Side chains at a nanobody interface with an MTTase domain

The starting design is a 121-residue nanobody modelled against the MTTase N-terminal domain of tRNA-2-methylthio-N(6)-dimethylallyladenosine synthase from Chlorobium luteolum. Every structure and binding outcome here is predicted; none is measured.

Target: RRFYIQTFGCQMNEADSGIIARVLLDAGFRRADTEQDADVVLLNTCAVRENAVEKIAHLLEHLKGAKKRRKTLQVGVLGCVPQHQREEMFSRFPAIDFIAGPDSYRRLPSLIDDAAS

Starting nanobody: QWQLVESGGGLVQAGGSLRLSCTASGFTFSTYLMGWYRQTAGNEREWVAWINDSGRAIYADSVKGRFTISRDNAKNTVYLQMNSLKPEDTAVYYCAASSEIVRSPRLIDYWGQGTPVTVSS

This is the structural model for those sequences.
């Protein structure tokens, strides 16, 4: 099981991506070199602005296409996104399998494994 | 012990309406996302709608504008008002509770037993 983290926007997101990677490595996941090599793609963002959502939307439309070819591919959105924006993104982008905030990072291995089943 | 009990399913002609109800017990209803999934034979359960603890609702594209989810925290009950029903809405509808916004049915914390809905042409 290989993961790829795409980090957006905020400097604190790079530190959070390190924590997320540590949690997944400790649970037996491996890093993917590219998004195309991953079994799970994680989008780490704190972006609340409309143009940040549009940048993420481009990637999510690409991943929607990738999920047609790769049926087991999972896509999660992480970060400190406000609750109402999480709900909007989930509804707008069918490629998203789950959204998790910082309080849920330690549960990521089970979220990913349960979603792939 | 937790429980989710659905009701309100049945047979309806296309263009008609149904209202589903789901009553919860055994967990703190007011803090959970409540939602509905549906399943056709041979397919995985698919997400229909979520409503959060403050009453903000989100919908799958296939039902947006036709279905309305609501909740009454005093009665531990979530509702799905289904209008302008189409034959493709025929499915078993399941009440769901989750602490996180998820799509995969495998991530749901609590499930109901399901209530069948048939929409005839």
């Amino acid at each position: 099981r290989r993961f790829y983290i795409q980090t957006f926007g905020c400097q604190m997101n790079e530190a959070d991506s390190g924590i997320i990677a540590r949690v997944l490595l400790d649970a037996g996941f491996r890093r993917a070199d590219t998004e195309q090599d991953a079994d799970v793609v994680l989008l780490n963002t704190c972006a609340v602005r409309e143009n940040a959502v549009e940048k993420i939307a481009h990637l999510l439309e690409h991943l929607k296409g990738a999920k047609k070819r790769r049926k087991t591919l999972q896509v999660g959105v992480l970060g400190c996104v406000p609750q109402h924006q999480r709900e909007e993104m989930f509804s707008r982008f069918p490629a998203i399998d789950f959204i998790a905030g910082p309080d849920s990072y330690r549960r990521l291995p089970s979220l990913i494994d349960d979603a792939a089943s | 012990q937790w429980q989710l009990v659905e009701s309100g399913g049945g047979l309806v002609q296309a263009g008609g309406s149904l209202r589903l109800s789901c009553t919860a017990s055994g967990f703190t209803f007011s803090t959970y996302l409540m939602g509905w999934y549906r399943q056709t034979a041979g397919n995985e359960r698919e997400w229909v709608a979520w409503i959060n603890d403050s009453g903000r609702a989100i919908y799958a594209d296939s039902v947006k504008g036709r279905f309305t989810i609501s909740r009454d925290n005093a009665k531990n009950t979530v509702y799905l008002q289904m209008n302008s029903l189409k034959p493709e809405d025929t499915a078993v509808y399941y009440c769901a509770a989750s602490s996180e916004i998820v799509r995969s049915p495998r991530l749901i914390d609590y499930w109901g037993q399901g209530t069948p809905v048939t929409v005839s042409s």

Numbering is sequential along each chain and follows no antibody scheme. The nanobody's Trp47, Trp50, Ile58 and Ile101 gather around target Phe90, while Arg56 in CDR2 forms a salt bridge with target Glu87. In CDR3, Ile101 and Arg103 pair backbone to backbone with target Ile99 and Asp97. Each step makes substitutions in the running best, initially this design.

1. Problem: What does Arg56→Leu/Ile101→Gln do across CDR2 and CDR3? Solution: The variant is predicted to bind far worse. No reliable pose emerges. Leucine cannot keep the salt bridge to target Glu87, and glutamine brings a polar group toward target Phe90; either could be responsible.

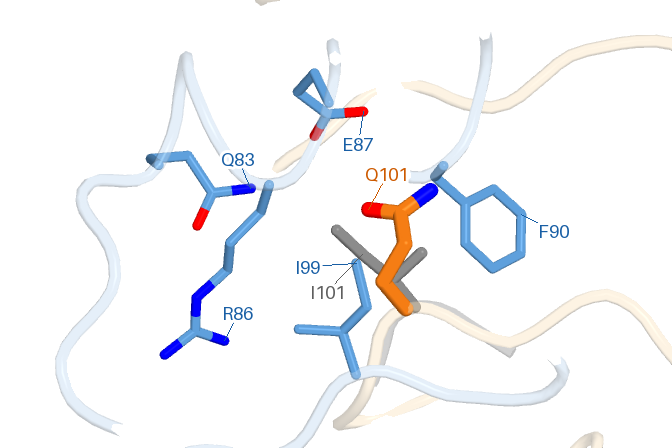
Ile101→Gln beside target Arg86, Glu87, Phe90 and Ile99, with the old side chain gray, the new one orange and target residues blue. In every panel, a dashed line is a polar contact in that particular model; some don't hold up in repeat predictions, and the text doesn't count them.

2. Problem: How does Ile101→Tyr/Leu107→Gly fare in CDR3? Solution: The modelled interaction gets stronger, making this the running best. Tyrosine keeps isoleucine's contacts with target Arg86, Glu87, Phe90 and Ile99, while glycine largely gives up leucine's packing against target Leu111, Asp114 and Ala115. Binder Glu100 switches its salt bridge from target Arg107 to Arg86, and binder Val102 meets target Phe98. This step alone cannot divide the credit.

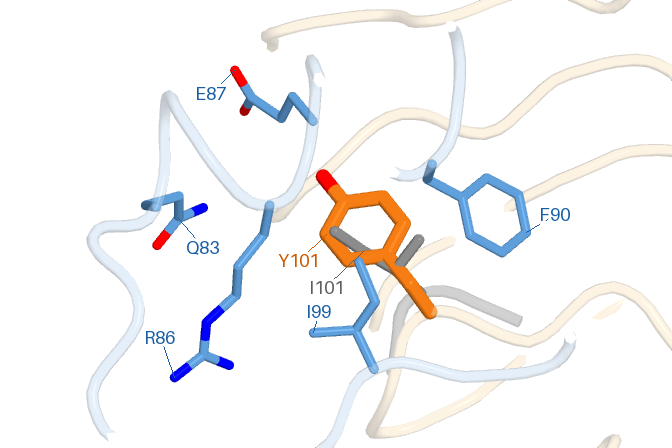
Ile101→Tyr beside target Arg86, Glu87, Phe90 and Ile99.

3. Problem: What follows from Ile58→Val in CDR2? Solution: This design is predicted to bind better and becomes the running best. Valine retains contact with target Glu87 and Phe90 and adds Ser91, although binder Asn52 loses its hydrogen bond to target Glu87. The shorter side chain may let the loop settle more comfortably against the helix.

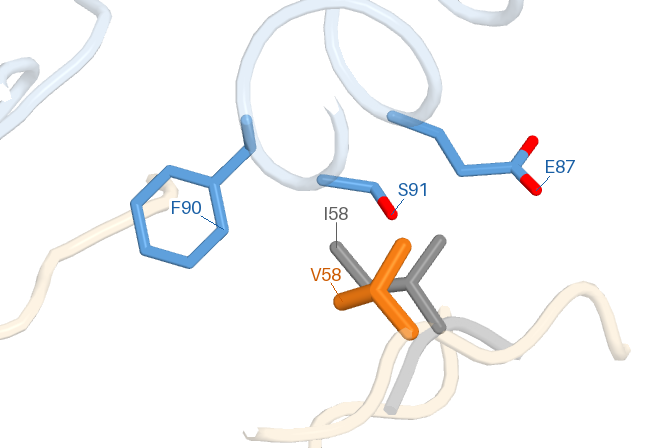
Ile58→Val with target Glu87, Phe90 and Ser91.

4. Problem: How does CDR3 respond to Arg103→Ile? Solution: By the model, binding is far less likely. Arginine lies against target Phe90 and Pro94 and hydrogen-bonds to the backbone of target Phe90, Phe93 and Ile96. Isoleucine's side chain cannot donate such bonds, which may explain why the variant finds no dependable placement.

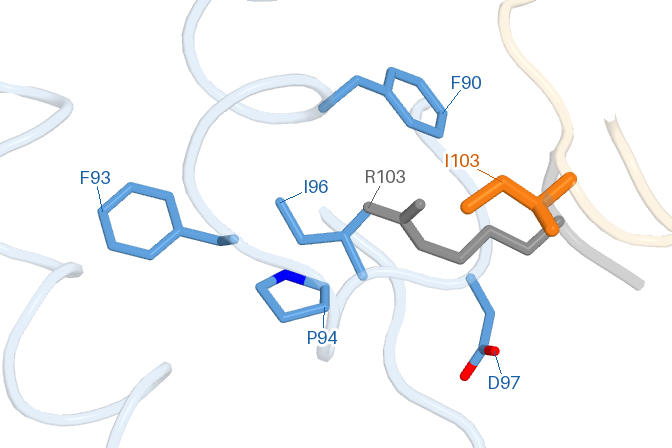
Arg103→Ile with target Phe90, Phe93, Pro94, Ile96 and Asp97.

5. Problem: What about Arg56→Val/Arg103→Tyr? Solution: The modelled interaction gets much weaker. The pose becomes uncertain. Valine removes the charge facing target Glu87, and tyrosine probably cannot reproduce arginine's bonds to the target backbone, but their effects are not separated.

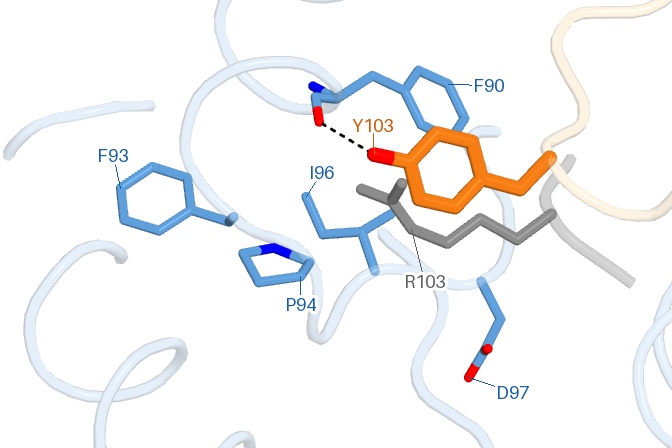
Arg103→Tyr with target Phe90, Phe93, Pro94, Ile96 and Asp97.

6. Problem: What happens with Glu100→Arg/Tyr101→Thr in CDR3? Solution: Predicted binding is far worse. No convincing complex forms. Glutamate pairs with target Arg86 and hydrogen-bonds to target Ser104, so arginine here may be repelled. Threonine also offers less surface than tyrosine to the target helix, and either change could account for the loss.

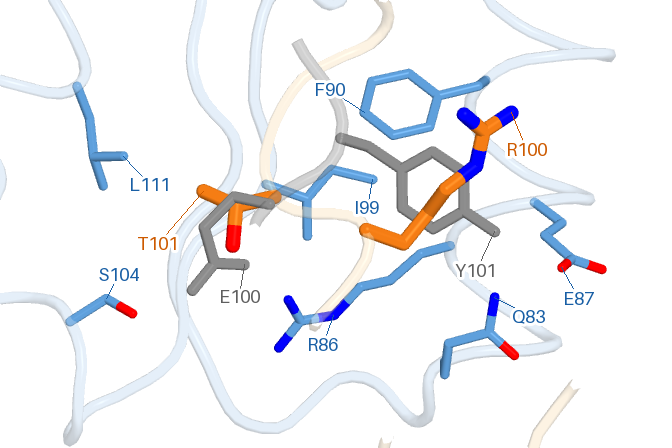
Glu100→Arg/Tyr101→Thr near target Arg86, Glu87, Phe90 and Ser104.

7. Problem: How does Val102→Pro affect the design? Solution: It is far less likely to bind, by the model. Valine rests on target Phe98, between the CDR3 residues that pair with the target backbone. Proline lacks an amide hydrogen and restricts the chain, so it may distort that pairing; the variant has no trustworthy pose.

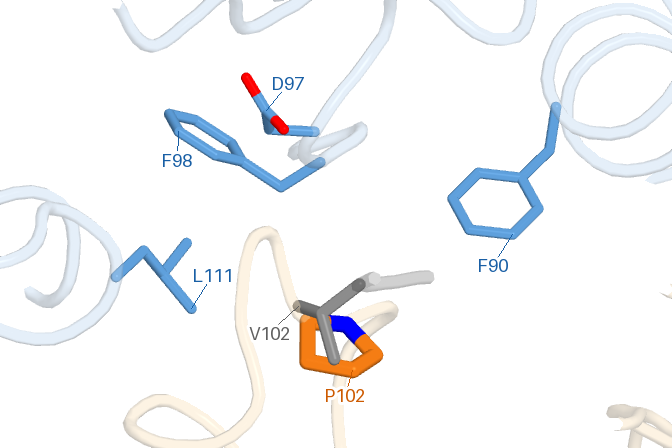
Val102→Pro, laid onto the earlier design's pose, near target Asp97, Phe98 and Leu111.

8. Problem: What does Arg103→Ser do? Solution: The variant is predicted to bind much worse. Serine still touches target Phe90 and bonds to the backbone of target Asp97, but the bonds to target Phe90, Phe93 and Ile96 disappear. It seems too short to reach them.

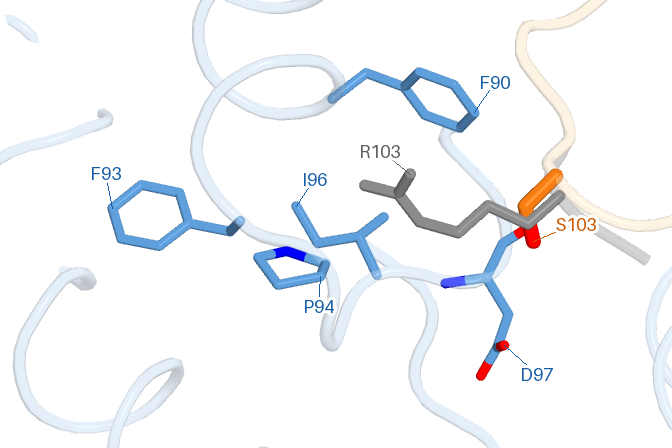
Arg103→Ser with target Phe90, Phe93, Pro94, Ile96 and Asp97.

9. Problem: How does Asn52→Phe fare in CDR2? Solution: The modelled interaction gets far weaker. Asparagine only grazes target Glu87, whereas phenylalanine presses against target Glu87 and Phe90. Despite new hydrogen bonds nearby, binder Trp47 leaves target Phe90, binder Arg56 loses its salt bridge, and binder Asp53 approaches the like-charged target Glu87. The ring appears to displace more useful contacts.

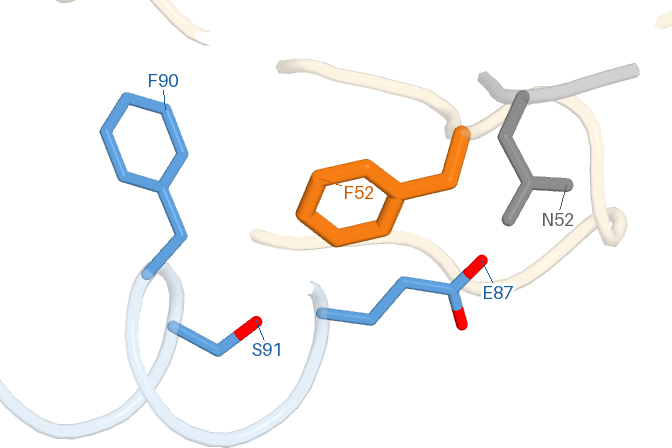
Asn52→Phe with target Glu87, Phe90 and Ser91.

10. Problem: What follows from Tyr101→Ile, which restores the starting residue? Solution: Binding is predicted to be far worse. Tyrosine's packing along target Arg86, Glu87 and Phe90 gives way to an unsettled pose. Isoleucine makes these contacts in the starting design, so its suitability apparently depends on other positions, perhaps binder Leu107.

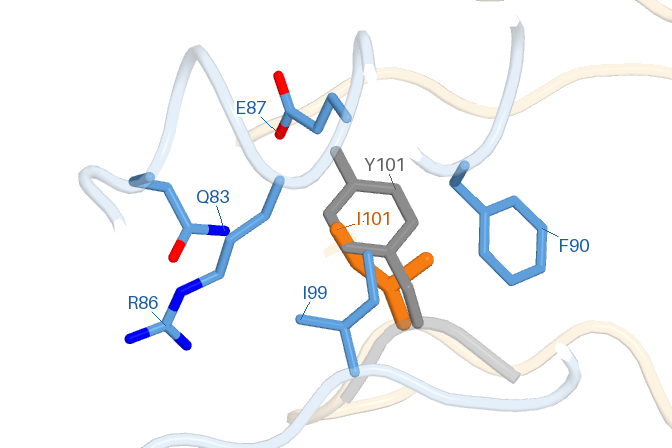
Tyr101→Ile beside target Arg86, Glu87, Phe90 and Ile99.

11. Problem: What about Arg103→Lys? Solution: Predicted binding is about the same, and the running best keeps arginine. Lysine lies against target Phe90 and Asp97 and hydrogen-bonds to the backbone of target Pro94 and Ile96. A long, positive donor seems to be what this loop's carbonyls favor.

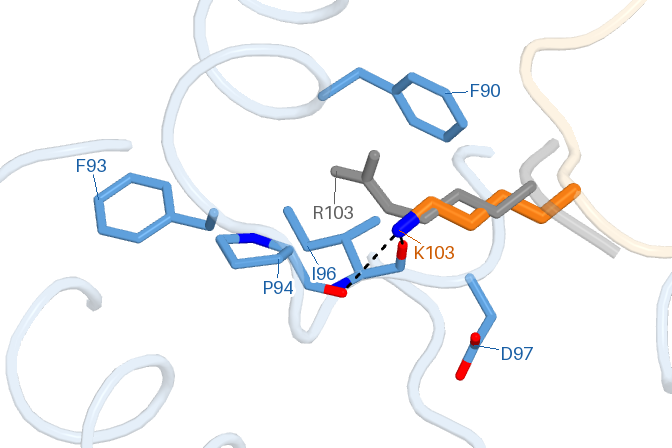
Arg103→Lys with target Phe90, Phe93, Pro94, Ile96 and Asp97.

12. Problem: How does CDR3 respond to Arg106→Gly? Solution: The modelled interaction is essentially unchanged, so arginine stays. Its packing and salt bridge with target Asp113 vanish, leaving glycine skimming target Asp114, while binder Ser104 gains contact with target Ala115. The bridge may contribute little, or the new contact may compensate.

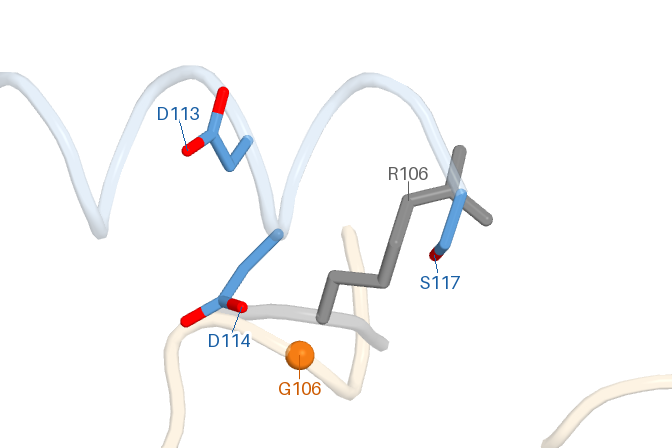
Arg106→Gly near target Asp113, Asp114 and Ser117.

13. Problem: What happens with Tyr101→Phe? Solution: By the model, this variant is far less likely to bind. Only a hydroxyl is removed from the ring lying against target Arg86, Glu87 and Phe90, yet no reliable pose remains. The contacts do not explain this, since tyrosine's hydrogen bond to target Ile99 uses its backbone.

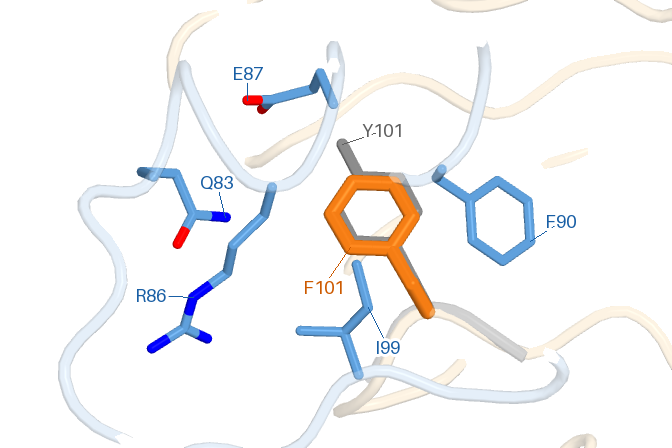
Tyr101→Phe beside target Arg86, Glu87, Phe90 and Ile99.

14. Problem: What does Ser99→Leu do in CDR3? Solution: The design is predicted to bind about as well, and serine is retained. Its hydrogen bond to target Arg107 gives way to a glancing leucine contact, suggesting that this bond is dispensable.

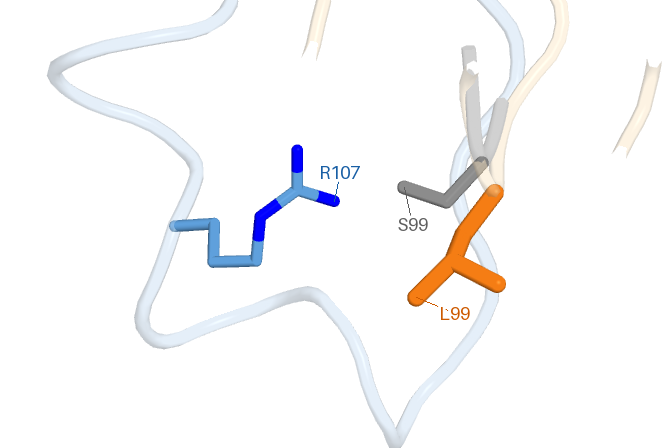
Ser99→Leu beside target Arg107.

15. Problem: How does Ser104→Gly fare in CDR3? Solution: The modelled interaction gets stronger, and glycine joins the running best. Serine's hydrogen bond to target Asp113 is lost and glycine merely brushes target Asp97, but binder Arg103 regains packing against that aspartate. Glycine's backbone freedom may help its neighbor seat itself.

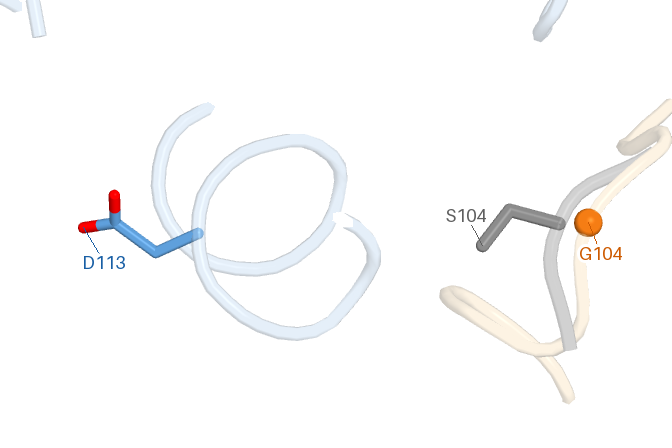
Ser104→Gly beside target Asp113.

16. Problem: What follows from Ala57→Pro/Gly104→Asp, spanning CDR2 and CDR3? Solution: The pair is predicted to bind far worse. Proline loses alanine's faint contact with target Glu87, and aspartate only skims target Gln74 and Asp97. Binder Arg103 loses its packing against target Asp97, and binder Arg106 its salt bridge to target Asp114. Stiffer loops or repulsion from target Asp97 could contribute, but neither substitution is isolated.

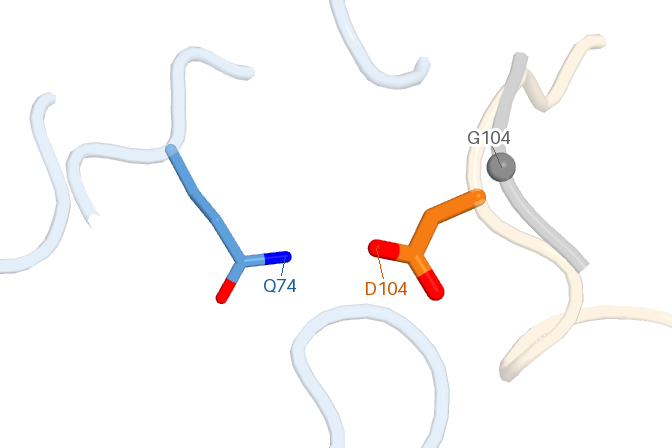
Gly104→Asp near target Gln74.

The best design overall comes from step 15. It carries Ile58→Val/Ile101→Tyr/Ser104→Gly/Leu107→Gly and is predicted to bind far better than the start, with a confidently modelled interface.

Final nanobody: QWQLVESGGGLVQAGGSLRLSCTASGFTFSTYLMGWYRQTAGNEREWVAWINDSGRAVYADSVKGRFTISRDNAKNTVYLQMNSLKPEDTAVYYCAASSEYVRGPRGIDYWGQGTPVTVSS

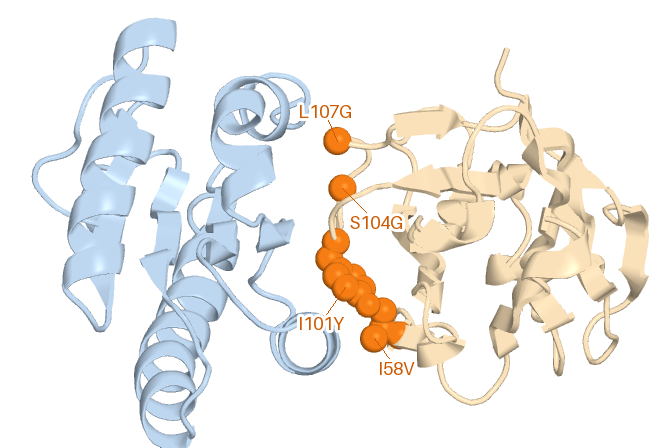
The whole final complex, with the target pale blue, the binder pale orange and side chains that differ from the start as orange spheres.

The predictions favor a binder that surrounds target Phe90 and pairs its CDR3 backbone with target Asp97 and Ile99. On the binder, that means tyrosine at 101, valine over proline at 102, and a long, positive arginine or lysine at 103, supported by compact valine at 58 and flexible glycine at 104. Binder Arg56 and Glu100 complement target Glu87 and Arg86 and look worth keeping, though neither is changed alone. Binder positions 99 and 106 appear more tolerant. The predictions argue against a bulky ring at 52, a short or hydrophobic side chain at 103, and replacing Tyr101, even with phenylalanine.